The target is a nucleoside diphosphate kinase-like protein from Cecidomyiini.

Target sequence: MSSSNVANKRELTLIILKPDAVQRGLIGKIIQRFEQKGLKLLALKLMMANEELLKEHYIEHANRHFFNPLLKFMSSGPVVPMVWEGLNAVKIAPKGKSDPSLSAPGTIRGDLSVDIERNLILGSDSVEAALREIDLWFKKEEMIKWSQNSNDIL

Starting binder sequence: MSRFSRSDRRDEYEELLEELEELEEEEKEVHEKFQRGFYSPEEYAILQKDFKEEMEELRRRLREVARQ

Here is the predicted structure of the unmutated complex.
């Protein structure tokens, strides 16, 4: 993350596979879709999320009645937080969005049969949110900076 | 038992009613988000169970306060 001259164009986003995604054995399928979108994986781990972490993650909802049961769900089994990098990563990351654009046929709507799988994924809502959430879920040494070899990418 | 005056019972009743209304509004929000694909079915079931339990408890307390 020390490449300052490209920070504005190369976004980071946090993606968390929920406990039920892990229980259903969908980790590999979901990773494949992120790579197919051209995103680069910088960090990934399997962990149990404790309540302190989840309280910070969901702090905007701390006064809501659904806060505690949401924490109980997210701590009910292993999760897979991941950090992905790419141009416009926050917007293009597959996540629980309901309405594809009206525009082109064969777009995200062609993938709507997998929207159930998108409900199994938490994604950052903005670049600012992504940076805060990444710092919350990962230590800097857990993130790997690497470059694709342009001669061997294909 | 005269633990509460008439004014105290009304205040408690209104506070409980407000909390129930907030809970009902949150339940509607969560249901709408579920319909838009924000929650997984298992996640939604846990949230719904908690809403139902909290609402049942608040309704029980409302009946108790109204009876006093």
């Amino acid at each position: 993350m020390s490449s300052s001259n490209v920070a504005n164009k190369r976004e980071l986003t946090l993606i968390i596979l929920k406990p039920d995604a892990v229980q259903r054995g969908l980790i590999g399928k979901i990773i494949q879709r992120f790579e197919q979108k051209g995103l680069k994986l910088l960090a990934l781990k399997l962990m149990m999320a404790n309540e302190e972490l989840l309280k910070e993650h969901y702090i905007e909802h701390a006064n809501r009645h659904f806060f505690n049961p949401l924490l109980k769900f997210m701590s009910s089994g292993p999760v897979v937080p991941m950090v992905w990098e790419g141009l416009n990563a926050v917007k293009i990351a597959p996540k629980g969005k309901s309405d594809p654009s009206l525009s082109a046929p064969g777009t995200i709507r062609g993938d709507l049969s997998v929207d159930i799988e998108r409900n199994l994924i938490l994604g950052s809502d903005s670049v600012e949110a992504a940076l805060r959430e990444i710092d919350l879920w990962f230590k800097k040494e857990e993130m790997i900076k690497w470059s694709q070899n342009s001669n061997d990418i294909l | 038992m005269s633990r509460f005056s008439r004014s105290d019972r009304r205040d408690e009743y209104e506070e409980l009613l407000e909390e129930l209304e907030e809970l009902e509004e949150e339940e509607k929000e969560v249901h709408e988000k579920f319909q838009r694909g924000f929650y997984s079915p298992e996640e939604y079931a846990i949230l719904q169970k908690d809403f139902k339990e909290e609402m049942e408890e608040l309704r029980r307390r409302l009946r108790e306060v109204a009876r006093q």

Structures and effects alike are computed rather than measured, with each outcome resting on how a model rates the interface.

## Trial 1

Problem: Is Glu26 to Leu, in the binder's first helix, a gain-of-affinity substitution?

Solution: No, predicted affinity falls sharply. Glu26 packs against the target's Arg64, His65 and Phe66, forms a salt bridge with Arg64, and hydrogen-bonds to the backbone of the other two. Leucine cannot make these polar contacts, which probably explains why the variant finds no reliable pose.

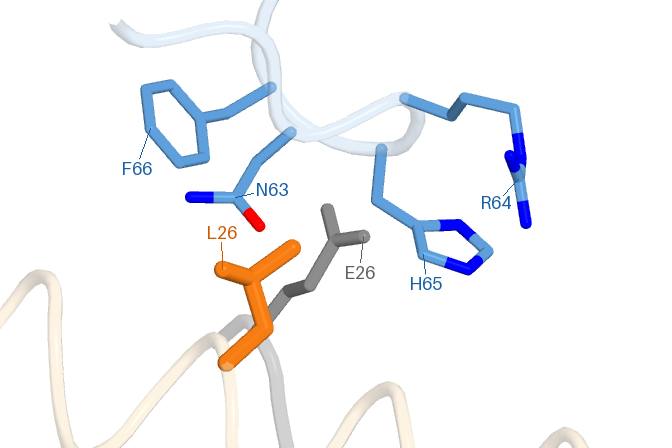
Glu26 to Leu near the target's Arg64, His65 and Phe66, with the old side chain gray, the new one orange and target residues blue. Only one of the repeated predictions is pictured each time, with dashes for its possible hydrogen bonds; only those that persist from model to model count as bonds in the text.

## Trial 2

Problem: Is binding to the target enhanced by the Glu29 to Val variant?

Solution: No, predicted binding is greatly diminished. Glu29, a turn further along the same helix, forms a second salt bridge with the target's Arg64. Uncharged valine leaves the placement uncertain, suggesting that this charge pair matters too.

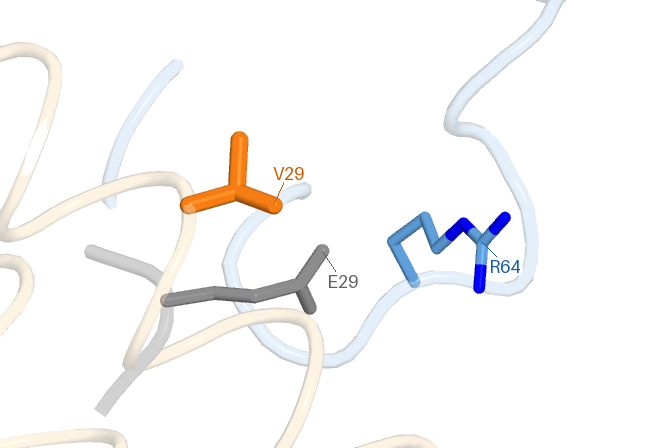
Glu29 to Val beside the target's Arg64.

## Trial 3

Problem: True or false: Glu26 to Trp strengthens binding to the target.

Solution: False; modelled binding gets much weaker, and no convincing complex emerges. Tryptophan offers more packing surface but, like leucine, lacks the carboxylate that seems to hold the target's Arg64 and neighbouring backbone.

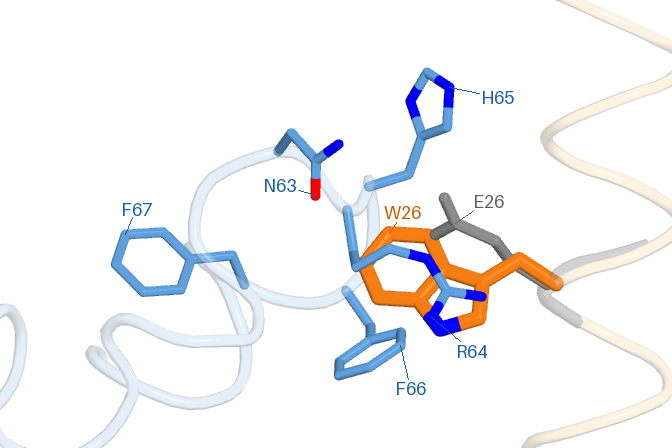
Glu26 to Trp, laid onto the parent's pose, near target residues Asn63 through Phe67.

## Trial 4

Problem: What happens to binding if we go with Phe38 to Tyr, in the binder's loop?

Solution: Nothing really; the prediction is roughly unchanged, so the parent sequence stays. Both residues hydrogen-bond to the target's Lys18 through their backbone, a contact that has no need of an extra hydroxyl.

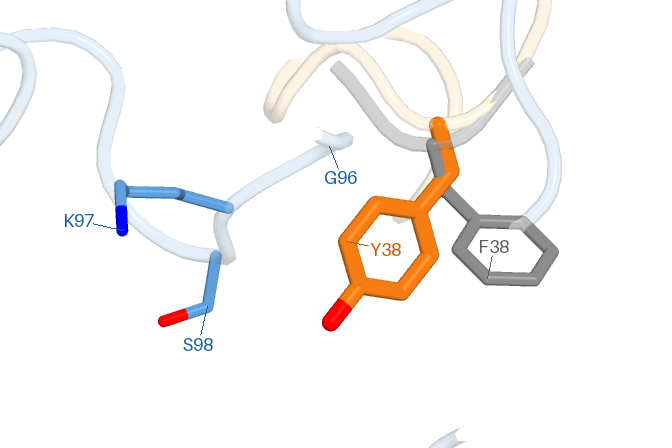
Phe38 to Tyr near the target's Gly96, Lys97 and Ser98.

## Trial 5

Problem: Could Glu43 to Arg, in the binder's second helix, weaken the interaction with the target?

Solution: Yes, it is predicted to weaken it severely. Glu43 packs against the target's Lys18 and Phe73 and forms a salt bridge with that lysine. Arginine presumably turns attraction into repulsion, and the model cannot place the variant with confidence.

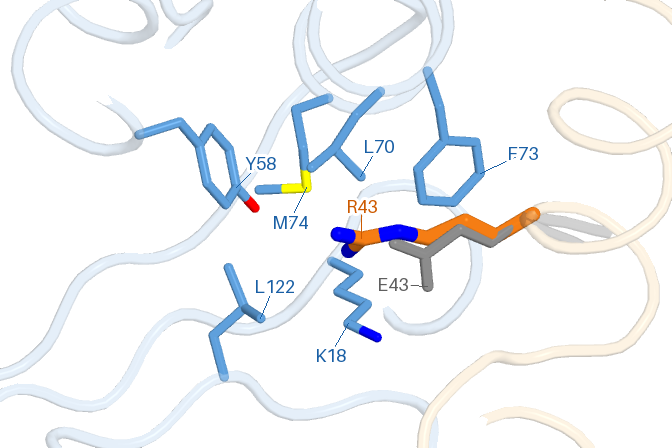
Glu43 to Arg, laid onto the parent's pose, near the target's Lys18, Leu70 and Phe73.

## Trial 6

Problem: Do Glu19 to Lys and Ser40 to Ala together give a gain of affinity?

Solution: No, computed affinity drops steeply, with no dependable pose. Glu19, in the first helix, rests against the target's His65, while the binder's loop residue Ser40 hydrogen-bonds to the target's Asp20 and touches Asn119. Either the reversed charge or the missing hydroxyl could be responsible.

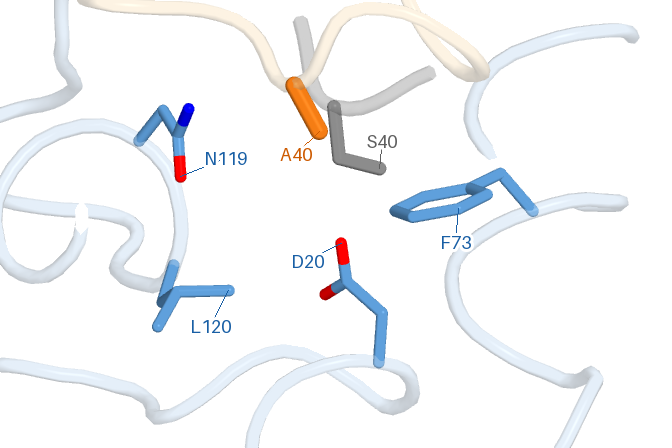
Ser40 to Ala near the target's Asp20, Phe73 and Asn119.

## Trial 7

Problem: Is binding enhanced by the variant combining Glu22 to Ala and Phe51 to Lys?

Solution: No, it is expected to be far weaker, and the docking becomes uncertain. Glu22, in the first helix, only grazes the target's His65, whereas Phe51, in the second, packs against the target's Phe66. Putting a charge into that hydrophobic contact is the likelier cause, though neither change is tested alone.

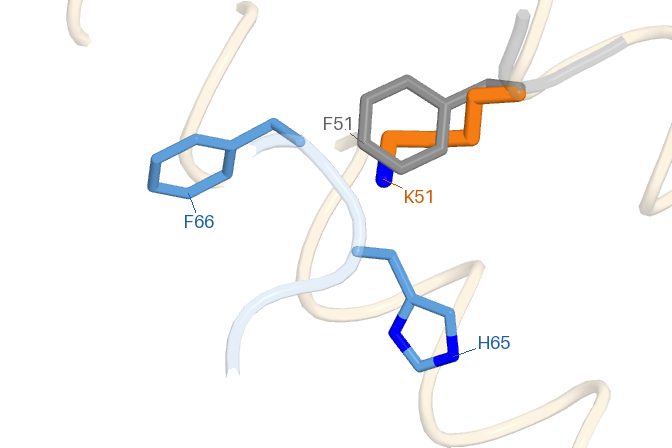
Phe51 to Lys beside the target's His65 and Phe66.

## Trial 8

Problem: True or false: Glu42 to Pro strengthens binding to the target.

Solution: True, predicted binding improves. Near the start of the second helix, Glu42 sits close to the target's Asp20, which is also negative. Proline, often well tolerated in a helix's first turn, probably relieves that repulsion, and it packs against the target's Asp20 and Phe73. The binder's Ile46 gains contact with target Pro69, while its Glu26 stops packing against target Phe66. This variant becomes the parent sequence.

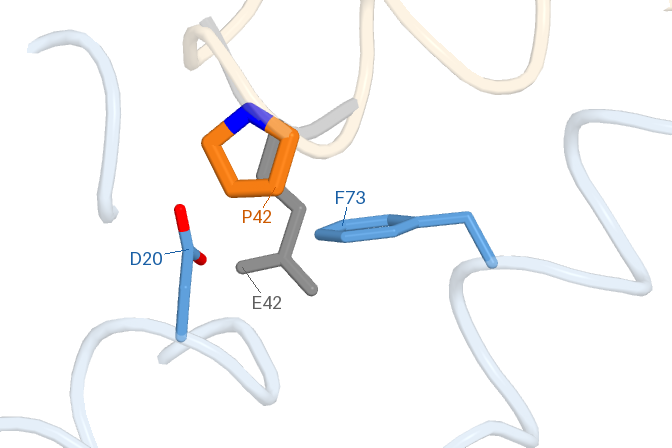
Glu42 to Pro beside the target's Asp20 and Phe73.

## Trial 9

Problem: What happens to binding if we go with Leu23 to Val and Tyr39 to Ile?

Solution: It improves in the model, and both substitutions are carried forward. Valine keeps the first helix's packing against the target's His65. In the loop, Tyr39 brushes the target's Lys18 and Asn119, and isoleucine brushes only Asn119.

Larger changes occur elsewhere. The binder's Glu22 gains a hydrogen bond to the target's His65, and the backbones of binder Arg36 and Gly37 bond to target Arg118 and Asn119, respectively. The binder gives up Val30's contact with target Phe66, Phe38's bond to target Lys18 and Pro42's contact with target Asp20. The smaller side chains may let it settle differently, but neither can take the credit alone.

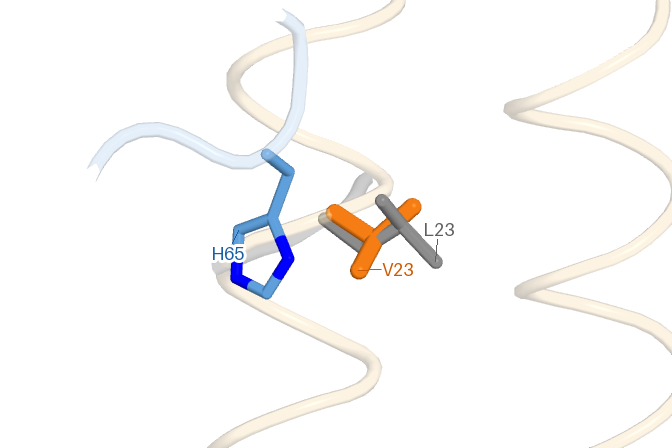
Leu23 to Val beside the target's His65.

## Trial 10

Problem: Could Val23 to Gln with Pro41 to Gln weaken the interaction?

Solution: Unlikely; predicted binding stays similar, and the parent sequence is retained. Gln23 keeps the packing against the target's His65 and adds a hydrogen bond to it. Position 41, in the second helix, makes no lasting target contact either way. The new bond may be offset by losses, as binder Phe51 leaves target Phe66 and binder Glu54 loses its packing and hydrogen bond with His65.

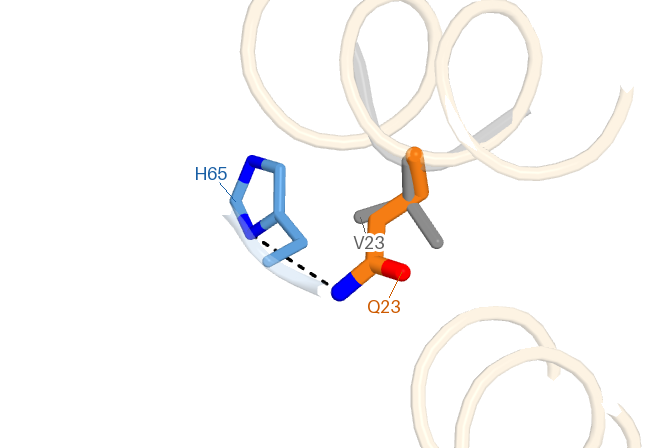
Val23 to Gln beside the target's His65.

## Trial 11

Problem: Is Phe38 to Tyr with Leu47 to Gln a gain-of-affinity combination?

Solution: No, modelled affinity is much lower. In the current parent sequence, Phe38 packs against the target's Gly96, Lys97, Ser98 and Arg118, and Leu47, in the second helix, against the target's Pro69 and Leu70. Neither replacement keeps a steady contact. The binder shifts, losing the hydrogen bonds from its Glu22 and Gly37. Tyrosine's earlier neutrality casts suspicion on polar glutamine at a hydrophobic patch, but Phe38's contacts have since changed, so either could contribute.

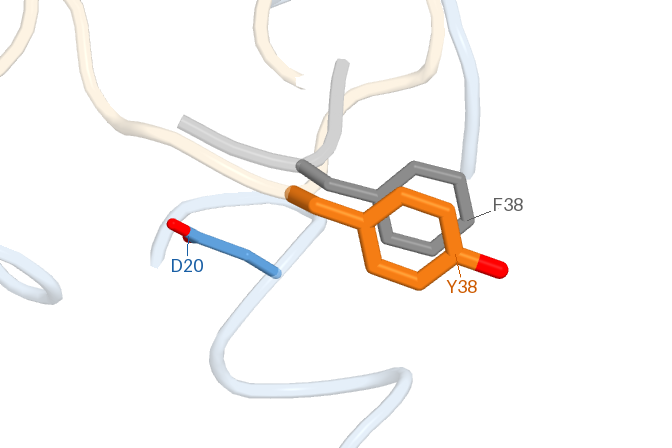
Phe38 to Tyr, with the old binder laid onto the new pose and the target's Asp20 drawn.

## Trial 12

Problem: Is binding to the target enhanced by the Glu26 to Tyr variant?

Solution: No, computed binding is sharply diminished, without a trustworthy pose. Tyrosine can hydrogen-bond, but its bulky, neutral side chain apparently cannot replace glutamate's bonds to the target's Arg64 and the backbone of His65 and Phe66.

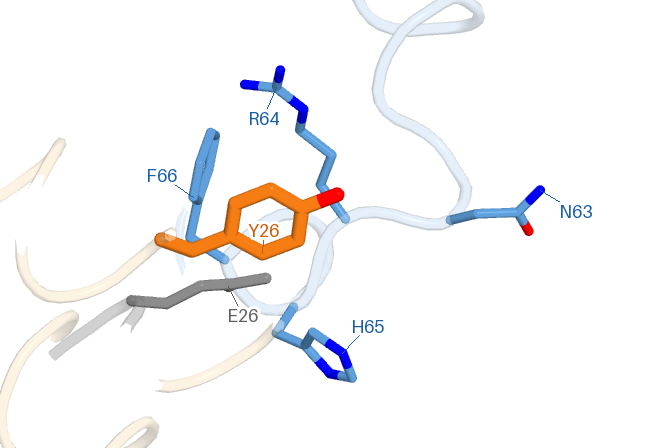
Glu26 to Tyr near the target's Asn63, Arg64, His65 and Phe66.

## Trial 13

Problem: True or false: Gly37 to Tyr with Ile39 to Thr strengthens binding.

Solution: False; predicted binding gets far weaker, and the binder's position is unresolved. Gly37 hydrogen-bonds through its backbone to the target's Asn119, which Ile39 only skims. Glycine permits backbone angles that tyrosine disfavors, so the loop may lose its shape, although threonine could share the blame.

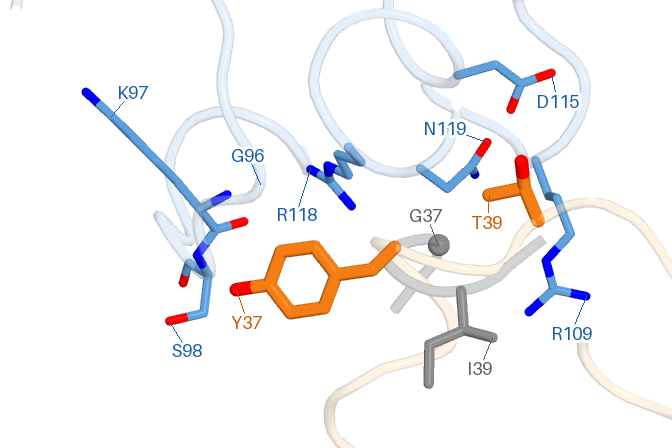
Gly37 to Tyr and Ile39 to Thr, laid onto the parent's pose, near the target's Lys97, Arg118 and Asn119.

## Trial 14

Problem: What happens to binding if we go with Glu26 to Trp and Phe51 to Leu?

Solution: It is expected to get much weaker, with no clear binding arrangement. Glu26's salt bridge and hydrogen bonds go, as does the ring that binder Phe51 sets against target Phe66. Tryptophan alone was highly damaging in the earlier prediction, so this says little about leucine.

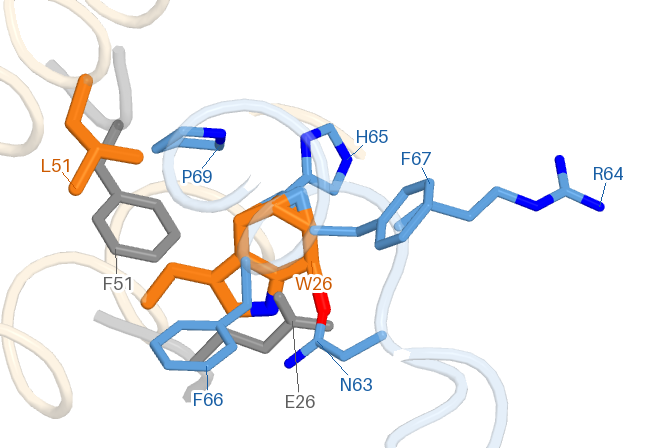
Glu26 to Trp and Phe51 to Leu near the target's Arg64, His65, Phe66 and Pro69.

## Trial 15

Problem: Could Glu26 to Gln with Phe38 to Ser weaken the interaction?

Solution: Yes, the model predicts a large loss and offers no credible pose. Glutamine keeps glutamate's shape but lacks the charge for the target's Arg64. Serine removes the ring that lies against the target's Gly96, Lys97, Ser98 and Arg118. With both changed, the cost of losing the charge cannot be isolated.

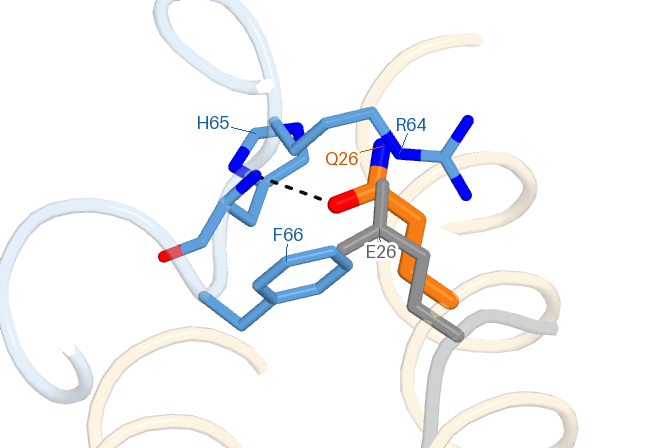
Glu26 to Gln near the target's Arg64, His65 and Phe66.

## Trial 16

Problem: Do Ile46 to Val and Phe51 to Leu, both in the second helix, give a gain of affinity?

Solution: Yes, predicted affinity improves, and both are kept. Val46 retains isoleucine's packing against the target's Pro69 and Phe73 and adds Lys72. Leu51 retains the target's Phe66 and adds His65, while binder Glu26 regains its packing against Phe66. Smaller hydrophobic side chains may allow a closer fit, though their separate contributions are unknown.

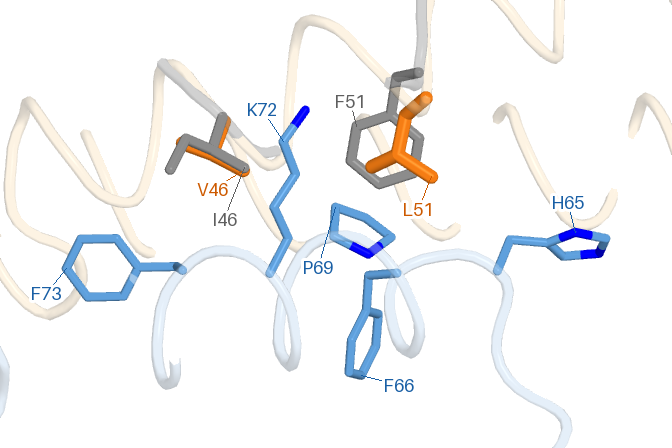
Ile46 to Val and Phe51 to Leu near the target's His65, Phe66, Pro69, Lys72 and Phe73.

## What the target wants

The best design overall comes from trial 16 and carries Leu23 to Val, Tyr39 to Ile, Glu42 to Pro, Ile46 to Val and Phe51 to Leu. Its interface is confidently modelled, and its predicted binding is far better than the starting binder's.

Final binder sequence: MSRFSRSDRRDEYEELLEELEEVEEEEKEVHEKFQRGFISPPEYAVLQKDLKEEMEELRRRLREVARQ

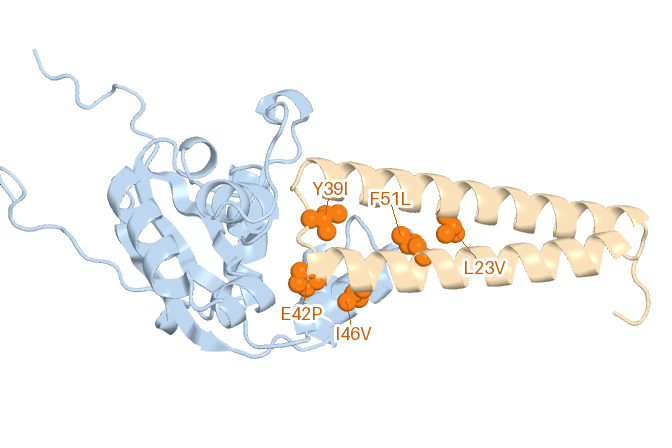
The final complex, with the target pale blue, the binder pale orange and side chains that differ from the start as orange spheres.

The predictions favor glutamate at binder positions 26 and 29, facing the target's Arg64, and at 43, facing its Lys18. Glu26 also holds the target's backbone, and every variant replacing it fares much worse in the model.

With support from combined substitutions only, they favor modest hydrophobic side chains at binder positions 46, 47 and 51, covering the target's Phe66, Pro69, Leu70 and Phe73. The binder's loop appears best served by Gly37 and Ser40 for hydrogen bonds and an aromatic ring at 38 for packing. Binder Glu19, Glu22, Val23 and Glu54 surround the target's His65, with some apparent freedom at 23.

The predictions argue against an acid at binder position 42 near the target's Asp20, a positive charge facing its Lys18 and, more tentatively, polar or charged residues on its hydrophobic patch.